Scientist: A tyrosine sits on a target helix, just before two cysteines. How does a binder fit around it? Here are the sequences.

Target, a Methanosphaera metal-binding protein: MSNIEYEVKRQRKTLTTKEFYDRFSNFEVVQGYCRGCSRYNTNYSCSPLDIDIQNYIESYDYIDIVITQLFFNKEDYQAIYSPDELNDILNNTFFIEKKKTVDILLDEEKKYVKSECITGPCNYCRSDCKKEYDECIHPEIRRYSLASLGIDSAKILKDLFNIDLILIEGKLPKYLNNVSSILYSK

Starting minibinder: MTEEERRKFIRALARLMPNFGISLGFDPNYGSESRLEKFSDEELIELLKNLAEKFGKSPEDFLR

Predicted complex (target, then binder):
């Protein structure tokens, strides 16, 4: 099952953080999505955040948005899979390529005087770090997700890249998408 | 809404949210019914509307 072949396409676009926030912030809708996650309100990288989100984002000058798309072969996306089979496929395809993109962006942080990737929820201490600590004790490691910052990633895909989401109804969709980004100045 | 209607919304959301969550990196139990039970009726209605729209659908496409 782990031998599903796929093609990867990466795209990158740059916006100012002011334009990015103005266009793609939709905090209340996105927080509604986050409340469906088991990690909601369990750690300092997931919603609800205890920061001024607009100020955090706009304290950087630019954001690069990086889309990683995986395209699957017709015989593979026409097949029916169990939930466990789909999860195994995703772990061996989508999450591998997402990690490659995240590693590239984390390495790019070194290029800038001020930068921070938006790479997804933190797993450094424990998934429930709010149970252990009154504040994040490793702010230099912690990264946020776009969702925790109230950013509408589906709108990014549609408006910047003309990509529609596809339902996975017991099938592998024709393509899957990851949205990652890096905030930076200079 | 009635209890029967509320069950339909929760079932619809539990079907949609794992698909949506994959793109956002949420854990495999995203959108579980136990978590959705904590939402008010108004929150469930709004959530299904917003999620269905992201897939180019309406809430009615998922309510059975």
């Amino acid at each position: 099952m782990s031998n599903i072949e796929y093609e990867v396409k990466r795209q990158r676009k740059t916006l100012t953080t002011k334009e990015f926030y103005d266009r793609f912030s939709n905090f209340e809708v996105v927080q509604g999505y986050c409340r469906g996650c088991s990690r909601y309100n369990t750690n300092y990288s997931c919603s609800p955040l205890d920061i001024d989100i607009q100020n955090y984002i706009e304290s950087y000058d630019y954001i690069d948005i990086v889309i990683t798309q995986l395209f699957f072969n017709k015989e593979d996306y026409q097949a029916i899979y169990s939930p466990d089979e789909l999860n195994d496929i995703l772990n061996n395809t989508f999450f591998i390529e997402k990690k490659k993109t995240v590693d590239i962006l984390l390495d790019e942080e070194k290029k800038y005087v001020k930068s921070e990737c938006i790479t997804g929820p933190c797993n450094y201490c424990r998934s429930d770090c709010k149970k252990e600590y009154d504040e994040c004790i490793h702010p230099e490691i912690r990264r946020y997700s776009l969702a925790s910052l109230g950013i509408d990633s589906a709108k990014i895909l549609k408006d910047l890249f003309n990509i529609d989401l596809i339902l996975i109804e017991g099938k592998l969709p024709k393509y899957l998408n990851n949205v990652s980004s890096i905030l930076y100045s200079k | 809404m009635t209890e029967e209607e509320r069950r339909k919304f929760i079932r619809a959301l539990a079907r949609l949210m794992p698909n949506f969550g994959i793109s956002l990196g949420f854990d495999p139990n995203y959108g579980s019914e136990s978590r959705l039970e904590k939402f008010s009726d108004e929150e469930l209605i709004e959530l299904l509307k917003n999620l269905a729209e992201k897939f180019g659908k309406s809430p009615e496409d998922f309510l059975r």

Colleague: Every structure and effect on binding here comes from computation, not experiment. That tyrosine is Y33. Mutations are in the binder, and the residues they contact are the target's. Each step is compared with the parent sequence, the best so far.

Scientist: What about F to W at position 20 and F to D at position 39?

Colleague: F20, in the first helix, lies against Y33 and L165; F39, in a loop, against the target's R35. Predicted affinity falls. D39 gains a salt bridge to that arginine, but W20 loses L165, perhaps fitting less well.

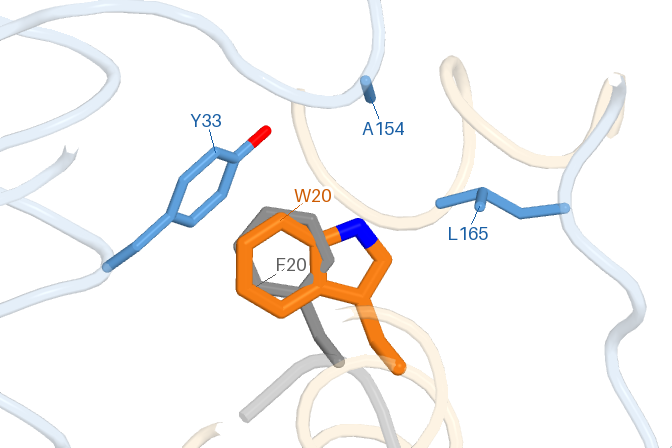
F to W at position 20 near target Y33 and L165, with the old side chain gray, the new orange and target residues blue. The close-ups each come from a single predicted structure, whose polar contacts are dashed; a bond that most other predictions lack is treated as absent in the text.

Scientist: G to N at position 31, with L to M at position 47?

Colleague: G31 makes a backbone hydrogen bond with G36, and L47 rests on Y33. Predicted affinity falls sharply. Both contacts disappear. The loop may need glycine's flexibility, though either mutation could be responsible.

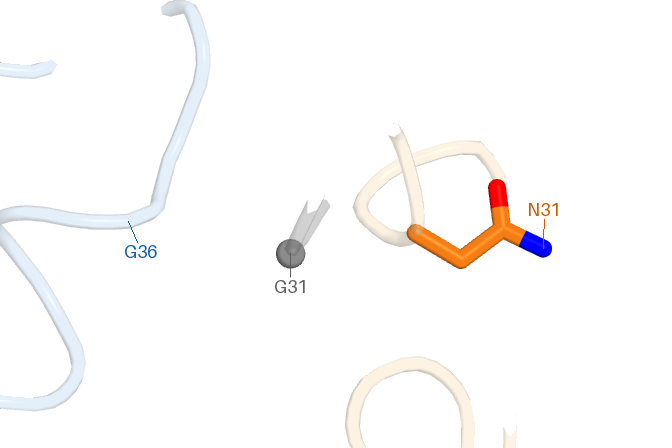
G to N at position 31, beside target G36.

Scientist: N to Q at position 29 and E to S at position 43?

Colleague: N29 has no stable partner, while E43 forms a salt bridge with the target's R35. The variant is predicted to bind more weakly. Q29 finds no partner either, and serine cannot pair charges, a plausible cost.

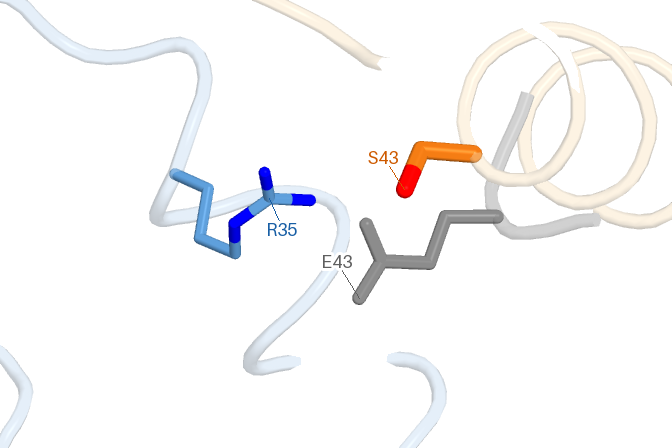
E to S at position 43, beside target R35.

Scientist: A to V at position 12, F to S at position 26 and S to N at position 32?

Colleague: Only F26 has steady contacts, with C34 and A147. Predicted affinity is essentially unchanged. S26 gives up most of that packing, while N32 reaches G36 and S38, possibly compensating.

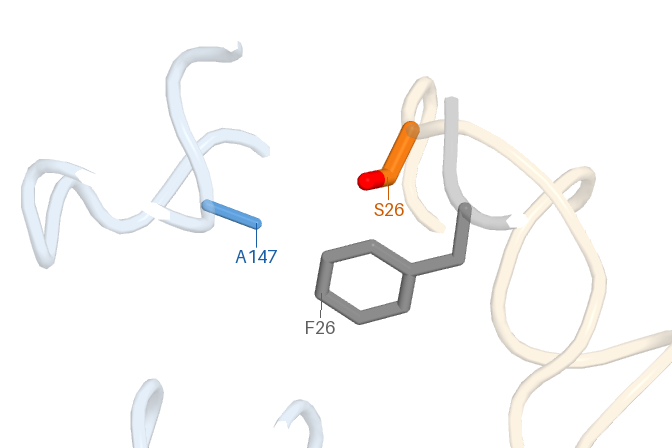
F to S at position 26 near target A147, with the old binder overlaid on the new pose.

Scientist: F to V at position 20, F to H at position 39 and E to L at position 43?

Colleague: F20 touches Y33 and L165; the other two meet the target's R35. Predicted affinity falls. H39 adds a hydrogen bond to G32's backbone, but V20 loses Y33 and L43 the salt bridge, which may outweigh it.

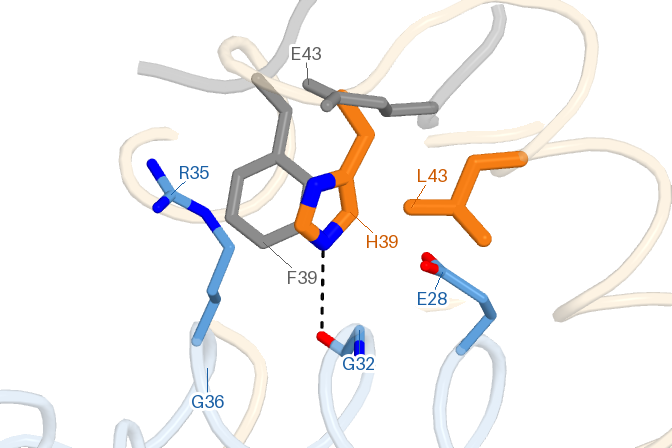
F to H at position 39 and E to L at position 43, near target G32 and R35.

Scientist: S to Y at position 32 and K to A at position 54?

Colleague: S32 has no lasting contact; K54, in the third helix, pairs with D152 and touches A154. This design is predicted to bind more tightly and becomes the parent sequence. Y32 lies on G36, and the binder's M17 and L24 reach Y33 and S153. Added packing may outweigh the lost salt bridge.

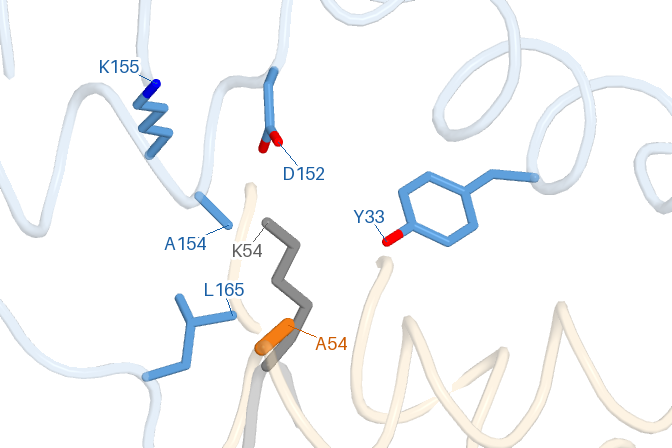
K to A at position 54, near target D152, A154 and L165.

Scientist: R to E at position 35 and F to N at position 39?

Colleague: The binder's R35 hydrogen-bonds to G36's backbone and touches C37 and S38; F39 covers the target's R35. Predicted affinity falls. E35 keeps only S38, and N39 hardly reaches its partner. Glutamate cannot donate arginine's hydrogen bond, which may contribute.

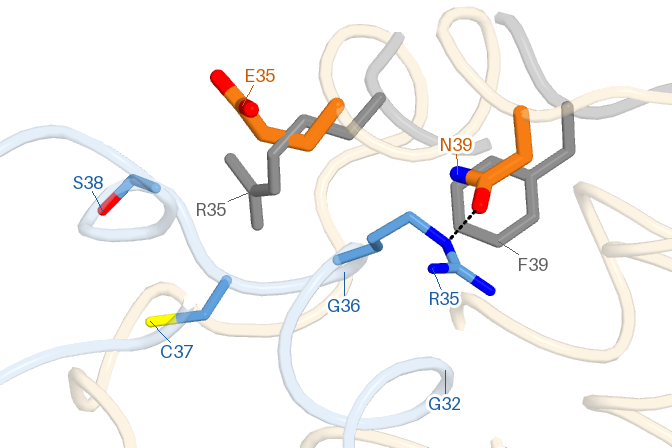
R to E at position 35 and F to N at position 39, near target R35, G36 and S38.

Scientist: G to Q at position 21 and N to D at position 29?

Colleague: G21 has no regular partner, and N29 only grazes G36, C37 and S38. Predicted affinity rises, and both carry forward. Q21 just brushes C37, while D29 packs on C37 and S38 and hydrogen-bonds to S38's backbone and side chain. A carboxylate probably suits those donors.

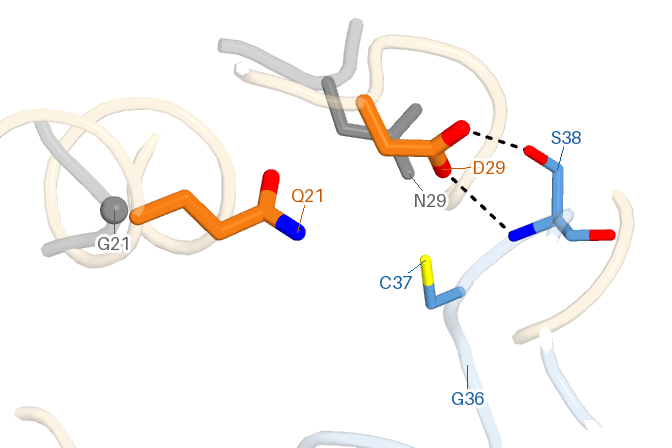
G to Q at position 21 and N to D at position 29, near target C37 and S38.

Scientist: S to R at position 23 and D to E at position 27?

Colleague: S23 hydrogen-bonds to I166's backbone; D27 skims F95 and K98. Predicted affinity holds about level, so the parent sequence stays. R23 adds L165, P173, L176 and a bond to I168's backbone, and E27 meets F95. The binder's N19 and I22 lose packing on I168, perhaps cancelling the gains.

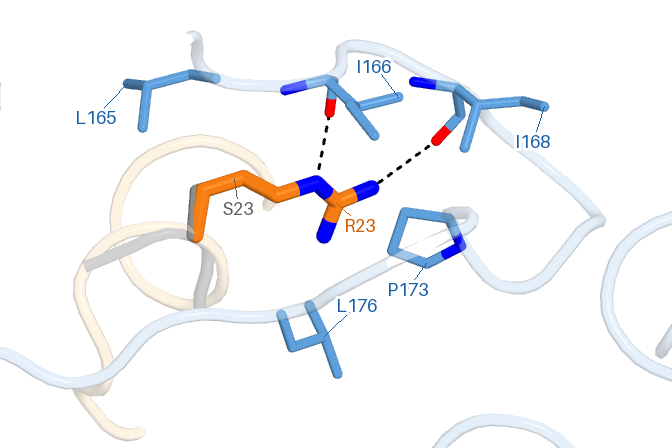
S to R at position 23, near target L165, I168 and P173.

Scientist: And I to Q at position 22, together with S to R at position 23 and D to E at position 27?

Colleague: I22 nestles against L90 and I168, with S23 and D27 as just described. The design is predicted to bind much more weakly. The binder shifts, Q22 leaves L90, and R23 turns to Y33 and D152. Only Q22 differs from the previous step, suggesting that isoleucine anchors the helix.

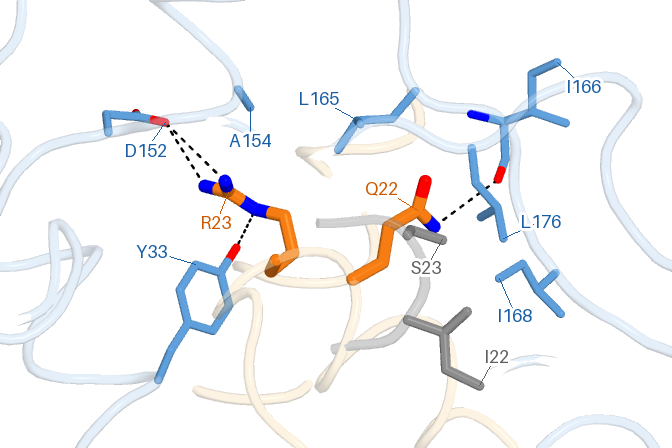
I to Q at position 22 and S to R at position 23, near target Y33, D152 and I168, with the old binder overlaid on the new pose.

Scientist: D to N at position 27, P to S at position 28 and F to R at position 62?

Colleague: D27 and P28 brush F95, and F62 leans on L167. Predicted affinity falls. N27 packs on F95 and R62 keeps L167, but the binder's I22 loses L90 and I168. Removing proline might loosen the loop.

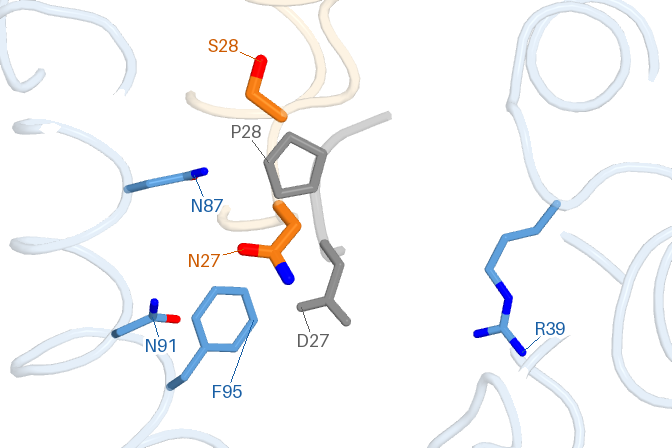
D to N at position 27 and P to S at position 28, near target N87 and F95.

Scientist: L to A at position 16, F to M at position 26 and L to M at position 51?

Colleague: L16 grazes L167, F26 lightly touches residues including A147, and L51 rests on Y33. Binding is predicted to be weaker. M26 gains packing on C37 and A147, and M51 keeps Y33, while the binder's M17 loses it. The contacts give no clear cause.

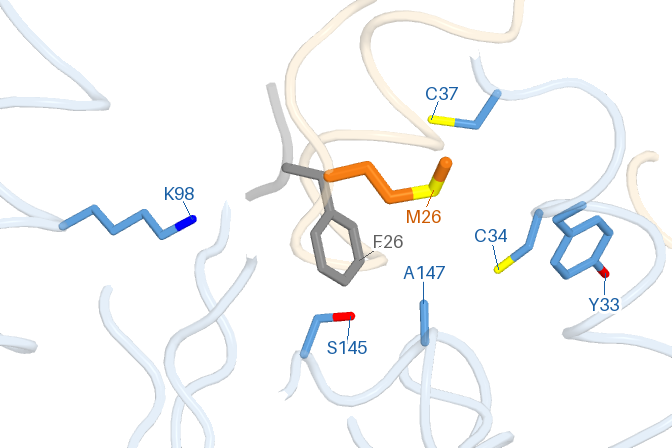
F to M at position 26, near target C37 and A147.

Scientist: I to R at position 22, D to Q at position 27 and A to G at position 54?

Colleague: I22 touches L90 and I168, D27 skims F95 and K98, and A54 skims A154 and L165. Predicted affinity falls. R22 keeps L90 and bonds to I168's backbone, and Q27 meets F95, but the binder's D29 loses its bond to S38's side chain. Glycine may also destabilize the helix.

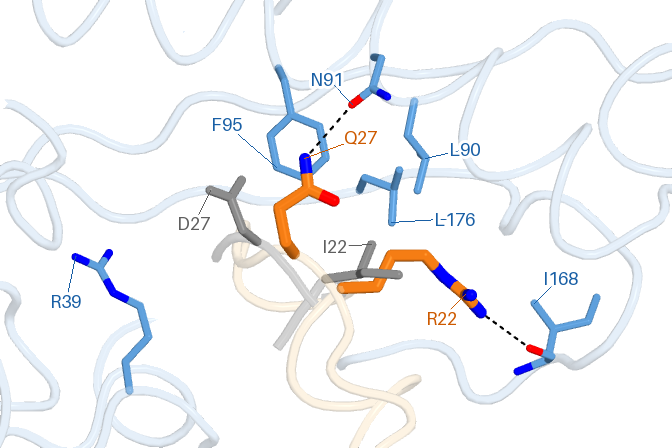
I to R at position 22 and D to Q at position 27, near target L90, F95 and I168.

Scientist: What about just I to Q at position 22 and S to R at position 23?

Colleague: I22 packs on L90 and I168, and S23 bonds to I166. The pair is predicted to bind more weakly. Q22 moves to L165, L176 and N177 as the binder shifts, again suggesting a lost hydrophobic anchor.

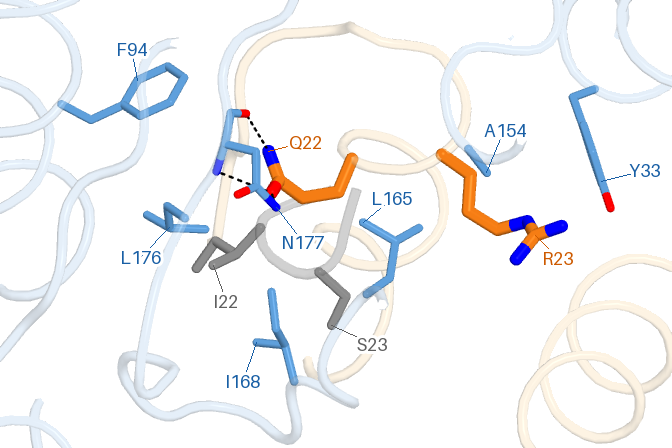
I to Q at position 22 and S to R at position 23, near target L165 and N177, with the old binder overlaid on the new pose.

Scientist: S to R at position 23 with F to L at position 62?

Colleague: S23 has its I166 bond, and F62 lies on L167. Predicted affinity rises, giving a new parent sequence. L62 scarcely touches L167, while R23 spans L165, P173 and L176 and makes hydrogen bonds with I166, I168 and N177. Its long chain and polar tip seem suited here, though its effect depends on accompanying mutations.

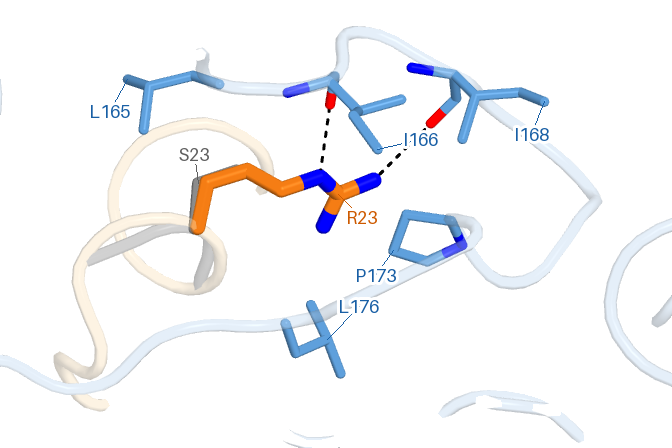
S to R at position 23, near target I166, I168 and L176.

Scientist: A to V at position 12, N to I at position 19 and F to E at position 26?

Colleague: A12 has no steady partner, N19 bonds to I168's backbone, and F26 lies on A147. The trio is predicted to bind more tightly and is kept. V12 stays uninvolved, I19 packs on E169, and E26 makes only glancing contacts. The binder's L24 and G25 gain backbone hydrogen bonds to V179 and N178, which may explain the improvement.

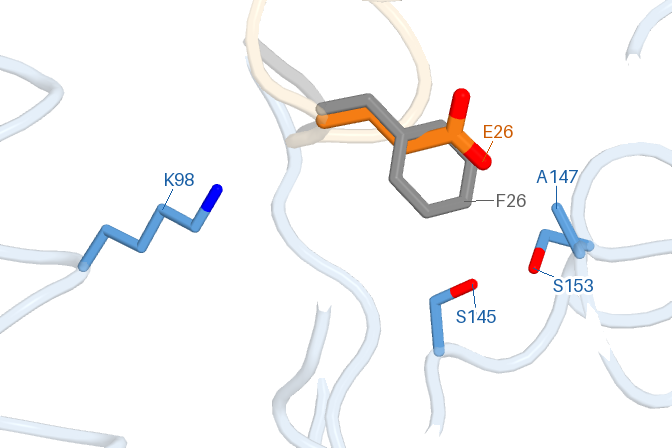
F to E at position 26, near target K98 and A147.

Scientist: I to Y at position 19 and N to L at position 50?

Colleague: I19 touches E169; N50 lies on V29 and Y33, with a backbone hydrogen bond to Y33. Predicted affinity falls. Y19 adds L167 and L50 keeps its packing, but the Y33 bond goes, as does binder L24's bond to V179. Those losses may outweigh the extra contact.

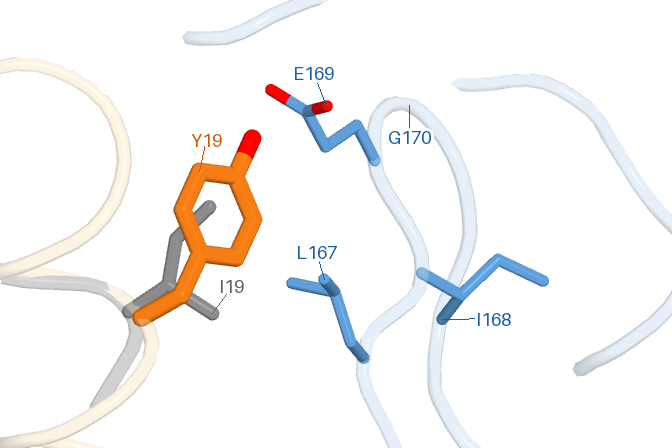
I to Y at position 19, near target L167 and E169.

Scientist: Which design comes out best?

Colleague: The parent sequence that gained V12, I19 and E26. It is predicted to bind far more tightly than the start, with a confidently modelled interface.

Its sequence is: MTEEERRKFIRVLARLMPIFQIRLGEDPDYGYESRLEKFSDEELIELLKNLAEAFGKSPEDLLR

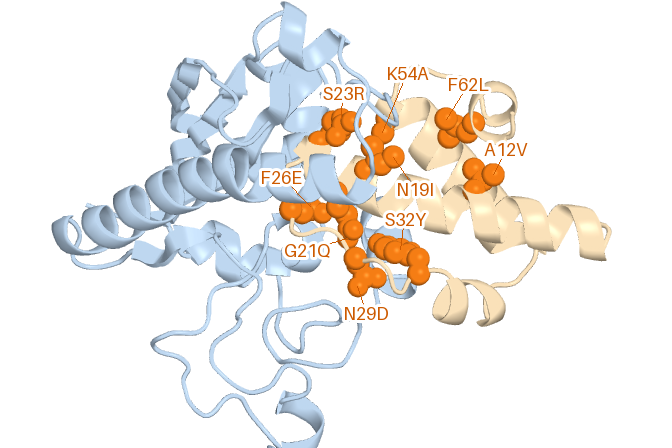
The final complex, with the target pale blue, the binder pale orange and side chains differing from the start as orange spheres.

Scientist: So what does this target want?

Colleague: The predictions favor hydrophobic binder residues M17, F20 and L47 around target Y33, I22 against L90, and F55 against L165 to L167. Binder R23 supplies reach and hydrogen bonds, while L24 and G25 bond through their backbones to the target's N177 to V179 strand. The target's G36 to S38 loop suits an acidic D29, an aromatic Y32 and the binder's arginine at 35, and the target's own R35 suits F39 and E43.

The predictions argue against glutamine at binder position 22 most clearly. Replacing binder F20, G31, R35, F39, E43 or L47 also looks risky, though those mutations always come with others.